Side-chain preferences of a minibinder against a Paenibacillus acyltransferase

The site on this Paenibacillus acyltransferase posed a mixed chemical problem. A helical face combined an exposed tryptophan and small nonpolar residues with charged arginines, while a neighbouring loop offered both hydrophobic side chains and open backbone. A binder had to cover the greasy surface while satisfying the polar groups around it. All structures and all verdicts on binding here came from computation, and none from experiment.

Target sequence: MHESMMNQVEELLTSIQQPKRDLQRGVWVRECLTRAGCECGDDLSVGYGAILEYHKPFYRIGKGVRIGCYSYLGPSDSELGIGLILDDRVTLHPYVSLSPNQHIYSAALRNYKGGNQANLIHIGADAAIGTRACIAPGVKIGKKAIIHAGSVVTKDVPDYAIMQGVPAKLVGYLDDLDSNYSKKK

Starting binder, 70 residues: MSKKEEFEEFKEFMMSVYKDLFKEFKFLTPEQIEKLMELVEEVLEENFKKGRLNFFAVQDEVLDEIDKFK

Co-folded model of the target and the binder:
Amino acid sequence: MHESMMNQVEELLTSIQQPKRDLQRGVWVRECLTRAGCECGDDLSVGYGAILEYHKPFYRIGKGVRIGCYSYLGPSDSELGIGLILDDRVTLHPYVSLSPNQHIYSAALRNYKGGNQANLIHIGADAAIGTRACIAPGVKIGKKAIIHAGSVVTKDVPDYAIMQGVPAKLVGYLDDLDSNYSKKK
Amino acid sequence: MSKKEEFEEFKEFMMSVYKDLFKEFKFLTPEQIEKLMELVEEVLEENFKKGRLNFFAVQDEVLDEIDKFK
Repeated sequence: MHESMMNQVEELLTSIQQPKRDLQRGVWVRECLTRAGCECGDDLSVGYGAILEYHKPFYRIGKGVRIGCYSYLGPSDSELGIGLILDDRVTLHPYVSLSPNQHIYSAALRNYKGGNQANLIHIGADAAIGTRACIAPGVKIGKKAIIHAGSVVTKDVPDYAIMQGVPAKLVGYLDDLDSNYSKKK
Repeated sequence: MSKKEEFEEFKEFMMSVYKDLFKEFKFLTPEQIEKLMELVEEVLEENFKKGRLNFFAVQDEVLDEIDKFK
């Protein structure tokens, strides 16, 4: 156990927060976002090598959000209403891509012009986005949904849904979903 | 606005944020803050050479340098 090293780090960060390296990055990123006019909750965790592109920022990030290593959050455009909403405790695993711009591995990516929240990627609370998954523009992902690693999500995902594949398909629901009556076939 | 002009505005913004954050560390002297600001600028410039205006441009190098001043 590295108690003396942990104490030094703890004292360094007393005025901001006492995080491991990812949470330490999160504190600084949160300040940048907040001063740019965006909403960002506490306890943001940002992995090594993750990217958030600056351009007319339109971001709302809840508390306890975790952004995995090398994940890519593409540019927003507040004048066009293009942006990202990550609700509380959303987890982006490593190498996740959220972008209105086309990603080389996301052939279903589209420029949306209408419909409800067509210009926003919105990921509901407690959802988990698996390693190397890609989320198309305008997609809404429900709370507690699980997107399996490597999936390409091109359509809205219901609450509690488990999605897999390219393009992602429904493969089930979380075991603790009690609404089997309304979610059967 | 050109990409270079957008970068200069972004850089000025990010540097003002980091400067305020560094001032909250009571153990840092003004000279140490100046050194950290030079490092932040280098990180932002390196990201721009790669074509990025990256909000997540806080690098472990900056955090490691702060640890040296304790």

In the starting model, binder helix 1 lay against target Trp28, Cys32, Arg35 and Tyr54. The binder loop from Arg52 to Phe56 ran along target Ala50 to Tyr54, and binder helix 3 met target Arg21, Arg25 and Trp28. Every mutation was made in the binder and judged against the template, the best design up to that point, beginning with the starting sequence.

1. L53M was predicted to stabilize the complex, and the mutant became the template. Met53 kept the backbone hydrogen bond that Leu53 had made to target Tyr54, but gave up the packing against it. Nearby, binder Asn54 gained a hydrogen bond to the backbone of target Ala50, and binder Phe55 reached target Glu53. The benefit may therefore have come from a better-seated loop.

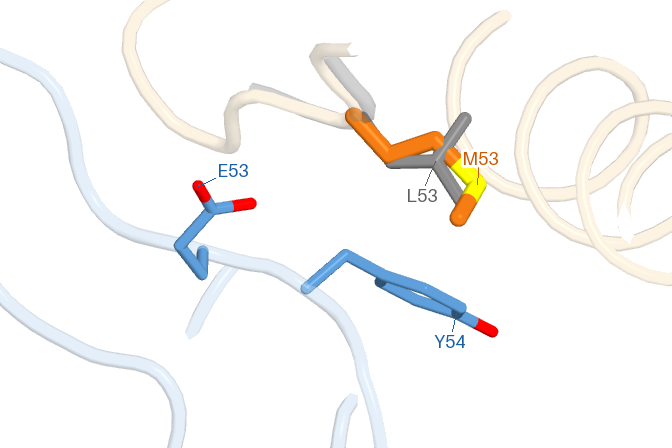
L53M beside target Glu53 and Tyr54, with the old side chain in gray, the new one in orange and target residues in blue. The close-ups each come from a single predicted structure, whose polar contacts are dashed; only those that persist from model to model count as bonds in the text.

2. D67E left the modelled interaction about the same, and the template was kept. Asp67 in helix 3 had formed a salt bridge with target Arg21, whereas the longer glutamate found no steady partner. That bridge appeared dispensable, perhaps because other acidic binder residues lay near the same arginine.

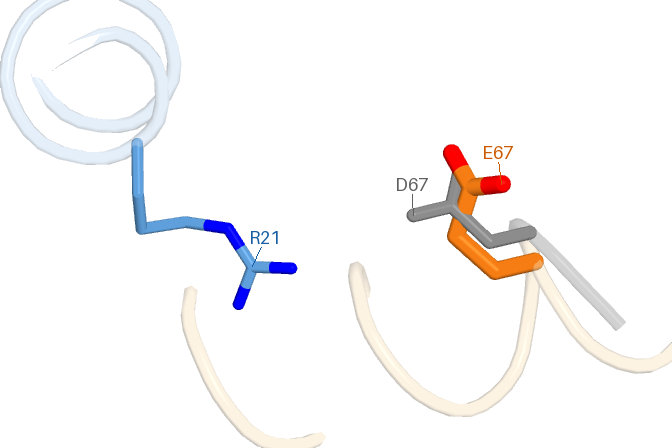
D67E with target Arg21.

3. F13Y/Q59I was predicted to destabilize the complex and was discarded. In helix 1, Tyr13 added hydrogen bonds to the backbone of target Cys32 and Ala36 but lost the phenylalanine's packing on target Tyr54. In helix 3, Ile59 touched target Trp28 as well as Arg25. Binder Asn54 lost its bond to target Ala50, so the new contacts may have come at the loop's expense, although neither mutation could be singled out.

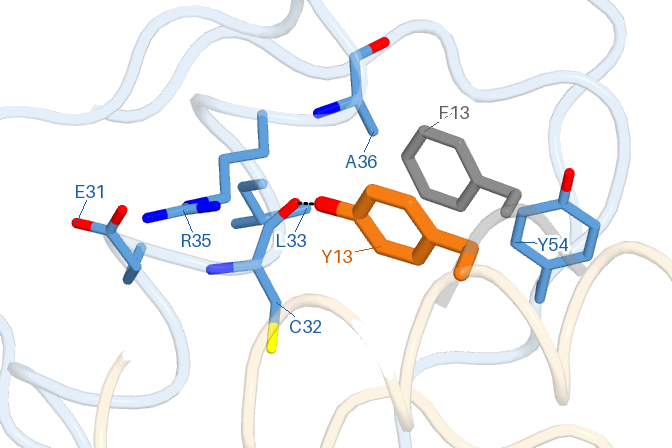
F13Y among target Cys32, Arg35, Ala36 and Tyr54.

4. With F55I/Q59M, the modelled interaction became much weaker, and the template stood. The ring of Phe55 had spanned the target's helix and loop. Ile55 kept target Cys32, Leu52 and Tyr54, including the backbone bond to Leu52, but no longer reached Leu33, Ala36, Glu53 or Pro57. Met59 extended from target Arg25 to Trp28 and Val29. Either the reduced coverage or the intruding methionine could have been responsible.

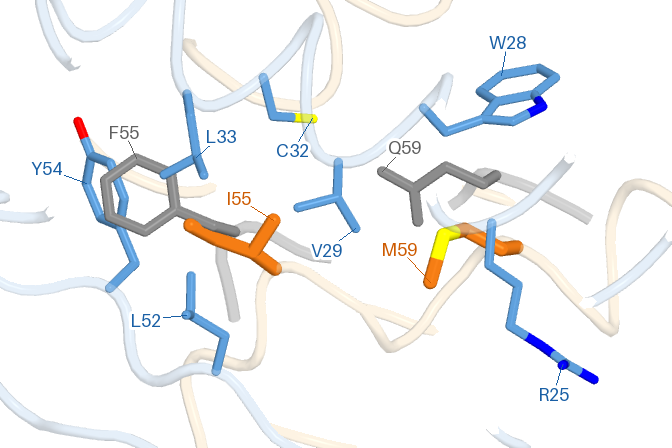
F55I/Q59M with target Arg25, Trp28, Val29, Cys32, Leu52 and Tyr54.

5. N54S/D60H was predicted to destabilize the complex sharply and was dropped. The short Ser54 still hydrogen-bonded to the backbone of target Leu52, but lost the asparagine's bond to Ala50 and its packing on Ile51. In helix 3, His60 stayed against target Tyr48 without the aspartate's salt bridges to Arg21 and Arg25. Both mutations removed polar anchors, and their costs could not be separated.

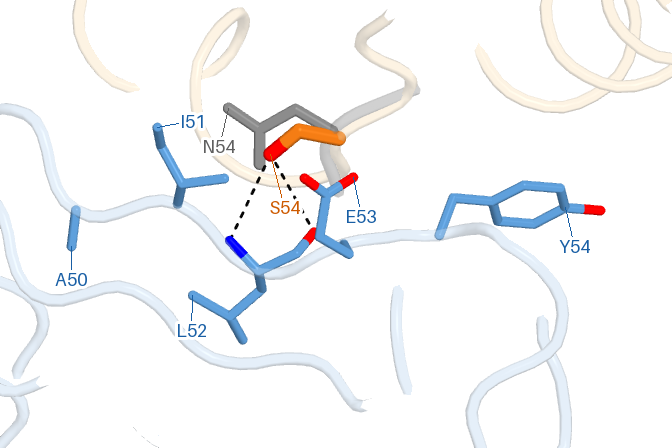
N54S beside the target loop from Ala50 to Tyr54.

6. F10Y/F56G made little difference to the predicted stability, so the template was retained. Tyr10 in helix 1 packed on target Tyr54 as phenylalanine had. Phe56 had contacted target Val29, Val46, Ala50, Ile51, Leu52 and Ile67, whereas glycine only grazed Val29. Unless Tyr10 compensated, the large ring contributed less than its many contacts implied.

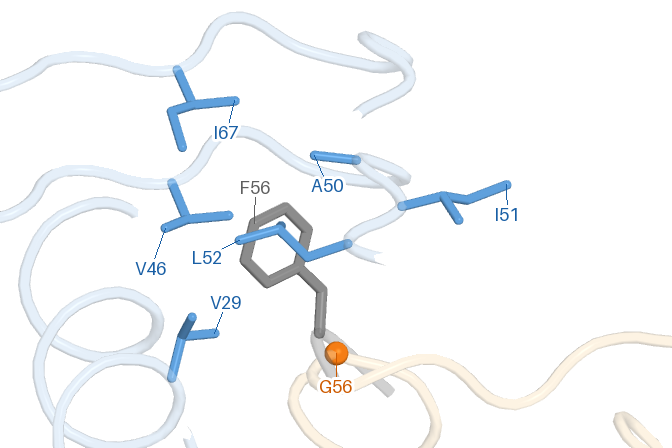
F56G with target Val29, Val46, Ala50, Ile51, Leu52 and Ile67.

7. N54Y/L63Y greatly weakened the modelled interaction and was not kept. The new tyrosine at binder position 54 lay on target Ile51 and Glu53 but lacked the asparagine's hydrogen bonds to the target backbone. Tyr63 in helix 3 preserved the leucine's packing on target Arg21, Gln24 and Trp28 and added a bond to the Gln24 backbone. The lost loop bonds were the more obvious suspect, though this was not tested separately.

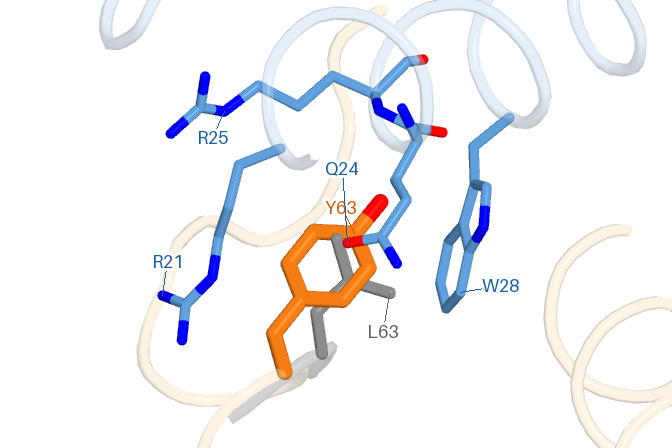
L63Y against target Arg21, Gln24, Arg25 and Trp28.

8. F10L alone was predicted to destabilize the complex severely and was rejected. Phe10 had rested on target Tyr54, and with leucine the binder could no longer be placed reliably. Since tyrosine had been tolerated here in mutant 6, the position seemed to need a flat aromatic ring against the target's own.

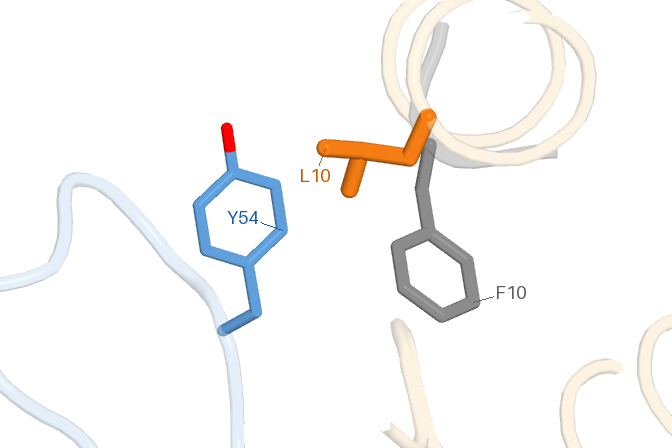
F10L next to target Tyr54.

9. F56K also made the modelled interaction far weaker, leaving the template unchanged. The phenylalanine's contacts around target Val29, Val46 and Leu52 gave way to an uncertain binding arrangement. Glycine had been accepted, so loss of the ring was an unlikely explanation. More plausibly, this nonpolar patch could not accommodate a charged amine.

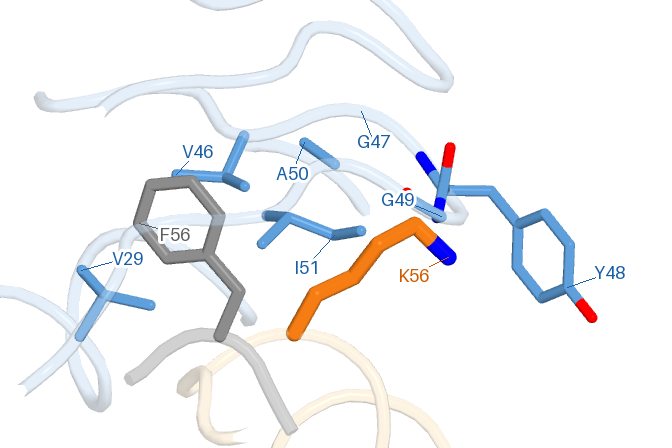
F56K laid onto the template's pose, near target Val29, Val46, Ala50 and Ile51.

10. F22L/L63F strengthened the modelled interaction and was adopted as the template. Leu22 in helix 1 still packed on target Trp28. Phe63 kept the contacts with target Arg21, Gln24 and Trp28 and added Arg25, while binder Phe13 gained target Cys32. An aromatic face suits a surface of tryptophan and arginine side chains, but the gain could be assigned only to the pair.

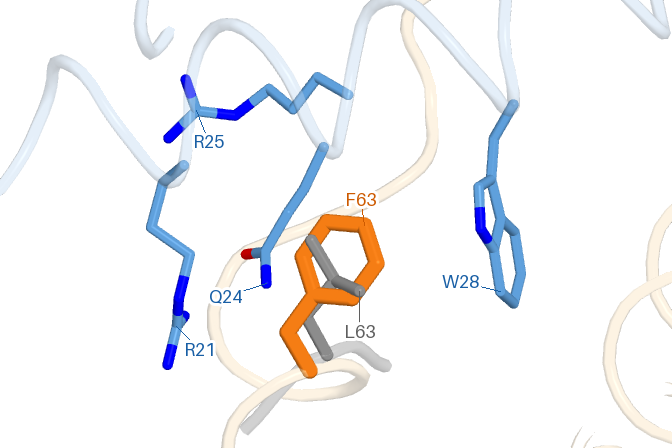
L63F against target Arg21, Gln24, Arg25 and Trp28.

11. For L21F/D60W, the prediction was a much less stable complex, and the mutant was set aside. Leu21 in helix 1 had packed on target Trp28 and Glu31, and Asp60 had paired with target Arg21 and Arg25. The mutant had no dependable binding geometry. Crowding by either ring, or loss of the negative charge, could have accounted for this.

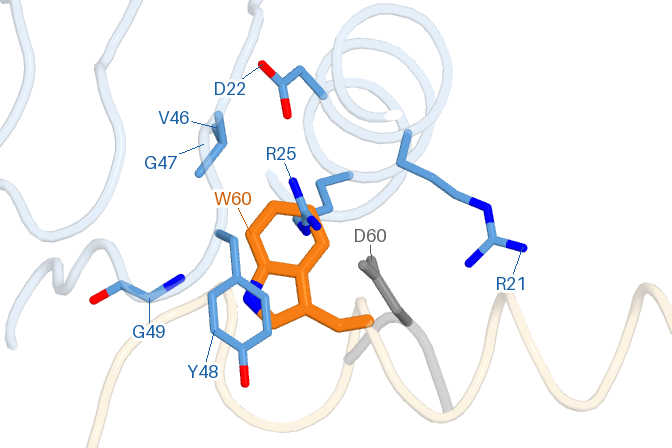
D60W laid onto the template's pose, near target Arg21, Arg25, Val46 and Tyr48.

12. Y18W/F55L was predicted to destabilize the complex heavily and was not carried forward. Tyr18 in helix 1 had touched target Trp28 and Cys32, but the larger tryptophan made no lasting contact. Leu55 held on to target Leu52 and Tyr54 while losing the rest of the ring's partners, including Cys32, Leu33 and Ala36. Both mutations thus loosened the packing around target Cys32, a possible cause of the decline.

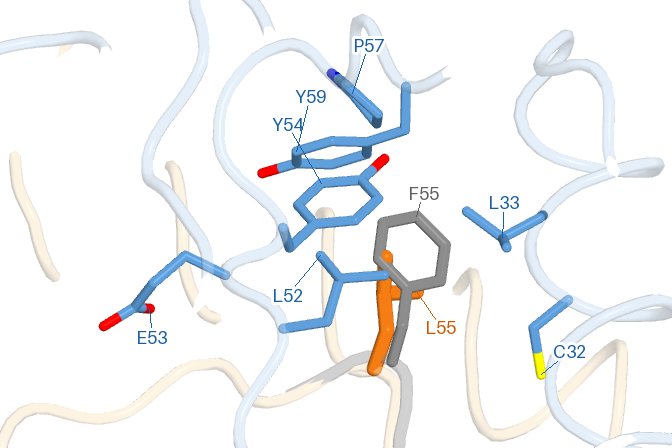
F55L with target Cys32, Leu33, Leu52, Tyr54, Pro57 and Tyr59.

13. The modelled interaction was far weaker with Y18K/F63M, which was discarded. Binder Tyr18 and Phe63 had both lain against target Trp28, and no trustworthy arrangement emerged without them. Replacing these rings with flexible chains, one of them positive near an arginine-rich face, probably left the tryptophan poorly covered.

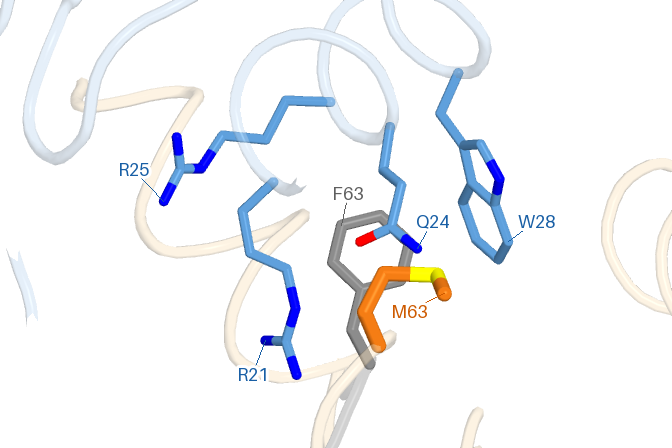
F63M laid onto the template's pose, with target Arg21, Gln24, Arg25 and Trp28.

14. F10M/F55V was predicted to destabilize the complex markedly, and the template remained. Met10 still touched target Tyr54, but Val55 contacted only target Ile51 and lost the backbone bond to Leu52. Binder Phe56 now met target Cys32 and Leu33, and binder Glu6 lost its hydrogen bond to target His55. This suggested that the loop had slipped, although the missing ring at position 10 may also have mattered.

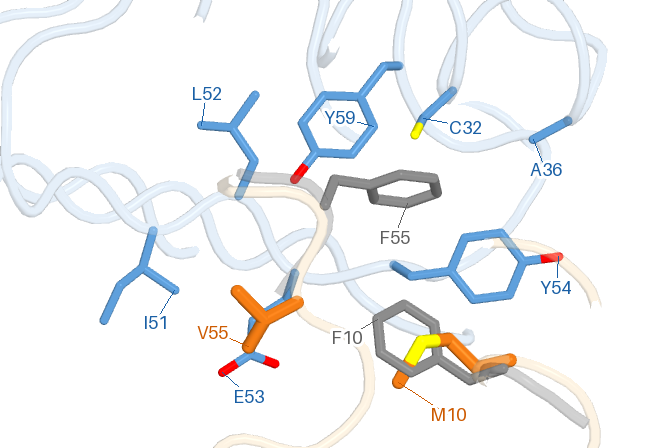
F10M/F55V with target Cys32, Ala36, Ile51, Leu52 and Tyr54.

15. V17D/F63Q weakened the modelled interaction drastically and was dropped. Val17 in helix 1 had packed on target Glu31, Cys32 and Arg35, and Phe63 had covered target Trp28 and its neighbours. The mutant's position on the target was unresolved. Both mutations put polar groups into packed positions, and Asp17 may additionally have been repelled by target Glu31.

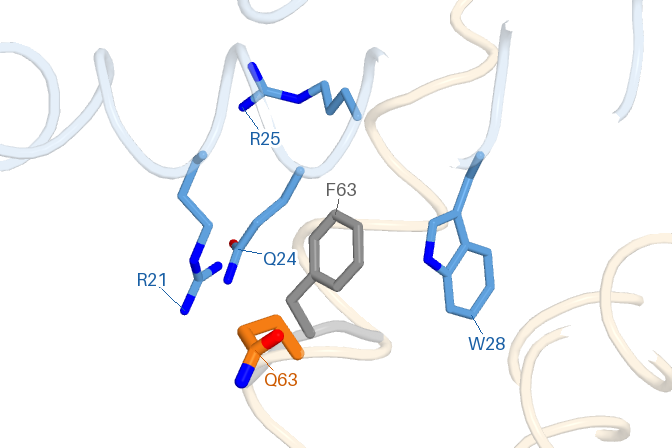
F63Q laid onto the template's pose, with target Arg21, Gln24, Arg25 and Trp28.

16. F56V was predicted to stabilize the complex, and this mutant took over as the template. Val56 retained target Val29, Val46, Ala50 and Leu52 while releasing Ile51 and Ile67. Together with the glycine and lysine results, this suggested a patch that preferred a compact nonpolar group, with phenylalanine larger than was useful.

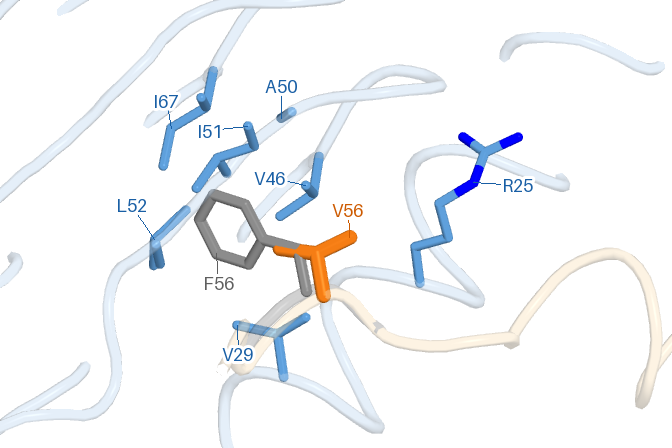
F56V among target Val29, Val46, Ala50, Ile51, Leu52 and Ile67.

17. Predicted stability was essentially unchanged by Q59E, and the template was kept. Glu59 packed on target Arg25 and Trp28 just as the similarly shaped glutamine had. No salt bridge formed with the arginine, which may explain why the added charge brought no benefit.

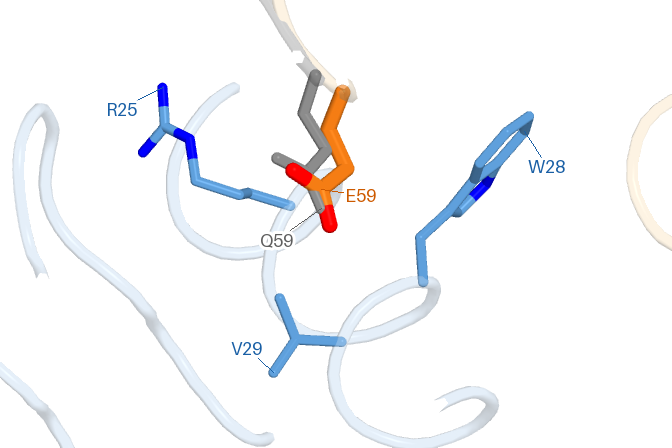
Q59E with target Arg25, Trp28 and Val29.

18. F55I on its own left the modelled interaction about as strong as before and was not adopted. Ile55 kept the backbone bond to target Leu52, packed on Cys32, Leu52 and Tyr54, and gained Val29. It lost the ring's other partners, and binder Val56 lost target Val29 and Ala50. The contacts did not explain why this cost so little. The large decline in mutant 4 may therefore have involved Q59M or the different template, which still carried Phe56.

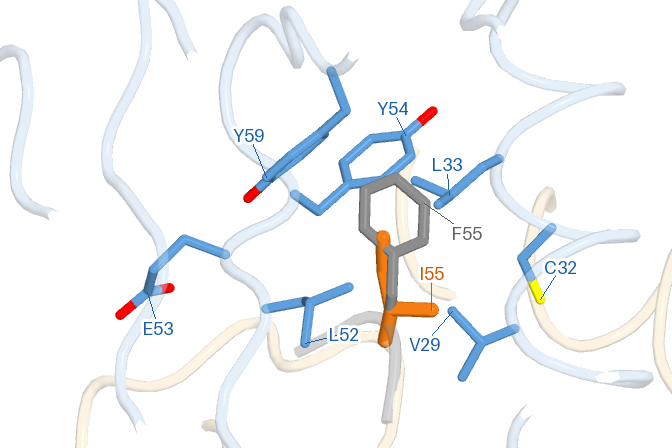
F55I with target Val29, Cys32, Leu33, Leu52, Tyr54 and Tyr59.

The best design was mutant 16, which carried F22L/L53M/F56V/L63F. Its interface was modelled with confidence, and it was predicted to form a far more stable complex than the starting binder.

Final sequence: MSKKEEFEEFKEFMMSVYKDLLKEFKFLTPEQIEKLMELVEEVLEENFKKGRMNFVAVQDEVFDEIDKFK

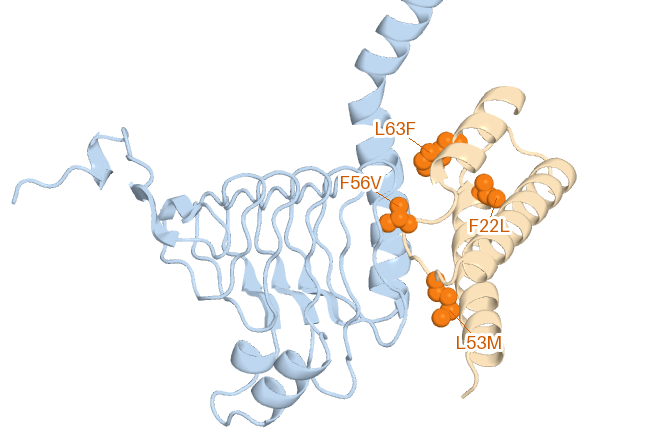
The final complex, with the target in pale blue, the binder in pale orange and side chains that differ from the start as orange spheres.

Overall, the predictions favored a binder with an aromatic ring at position 10 against target Tyr54 and a small hydrophobic side chain at position 56 against target Val29, Val46 and Leu52. They favored Met53 over leucine in a loop held by backbone hydrogen bonds, with Phe55, or isoleucine when Val56 was present, against target Cys32 and Leu52. On the evidence of paired mutations only, they also favored Leu22 with Phe63, alongside Tyr18 and Leu21, to cover target Trp28; nonpolar Phe13 and Val17 over target Cys32; Asn54 to bond to the target loop's backbone; and Asp60 facing target Arg25.

The clearest things to avoid were leucine at binder position 10 and lysine at 56. Paired mutants also cautioned against charges at 17 or 18, tryptophan at 18 or 60, and leucine or valine at 55. Glutamate at 59 or 67 offered no predicted advantage.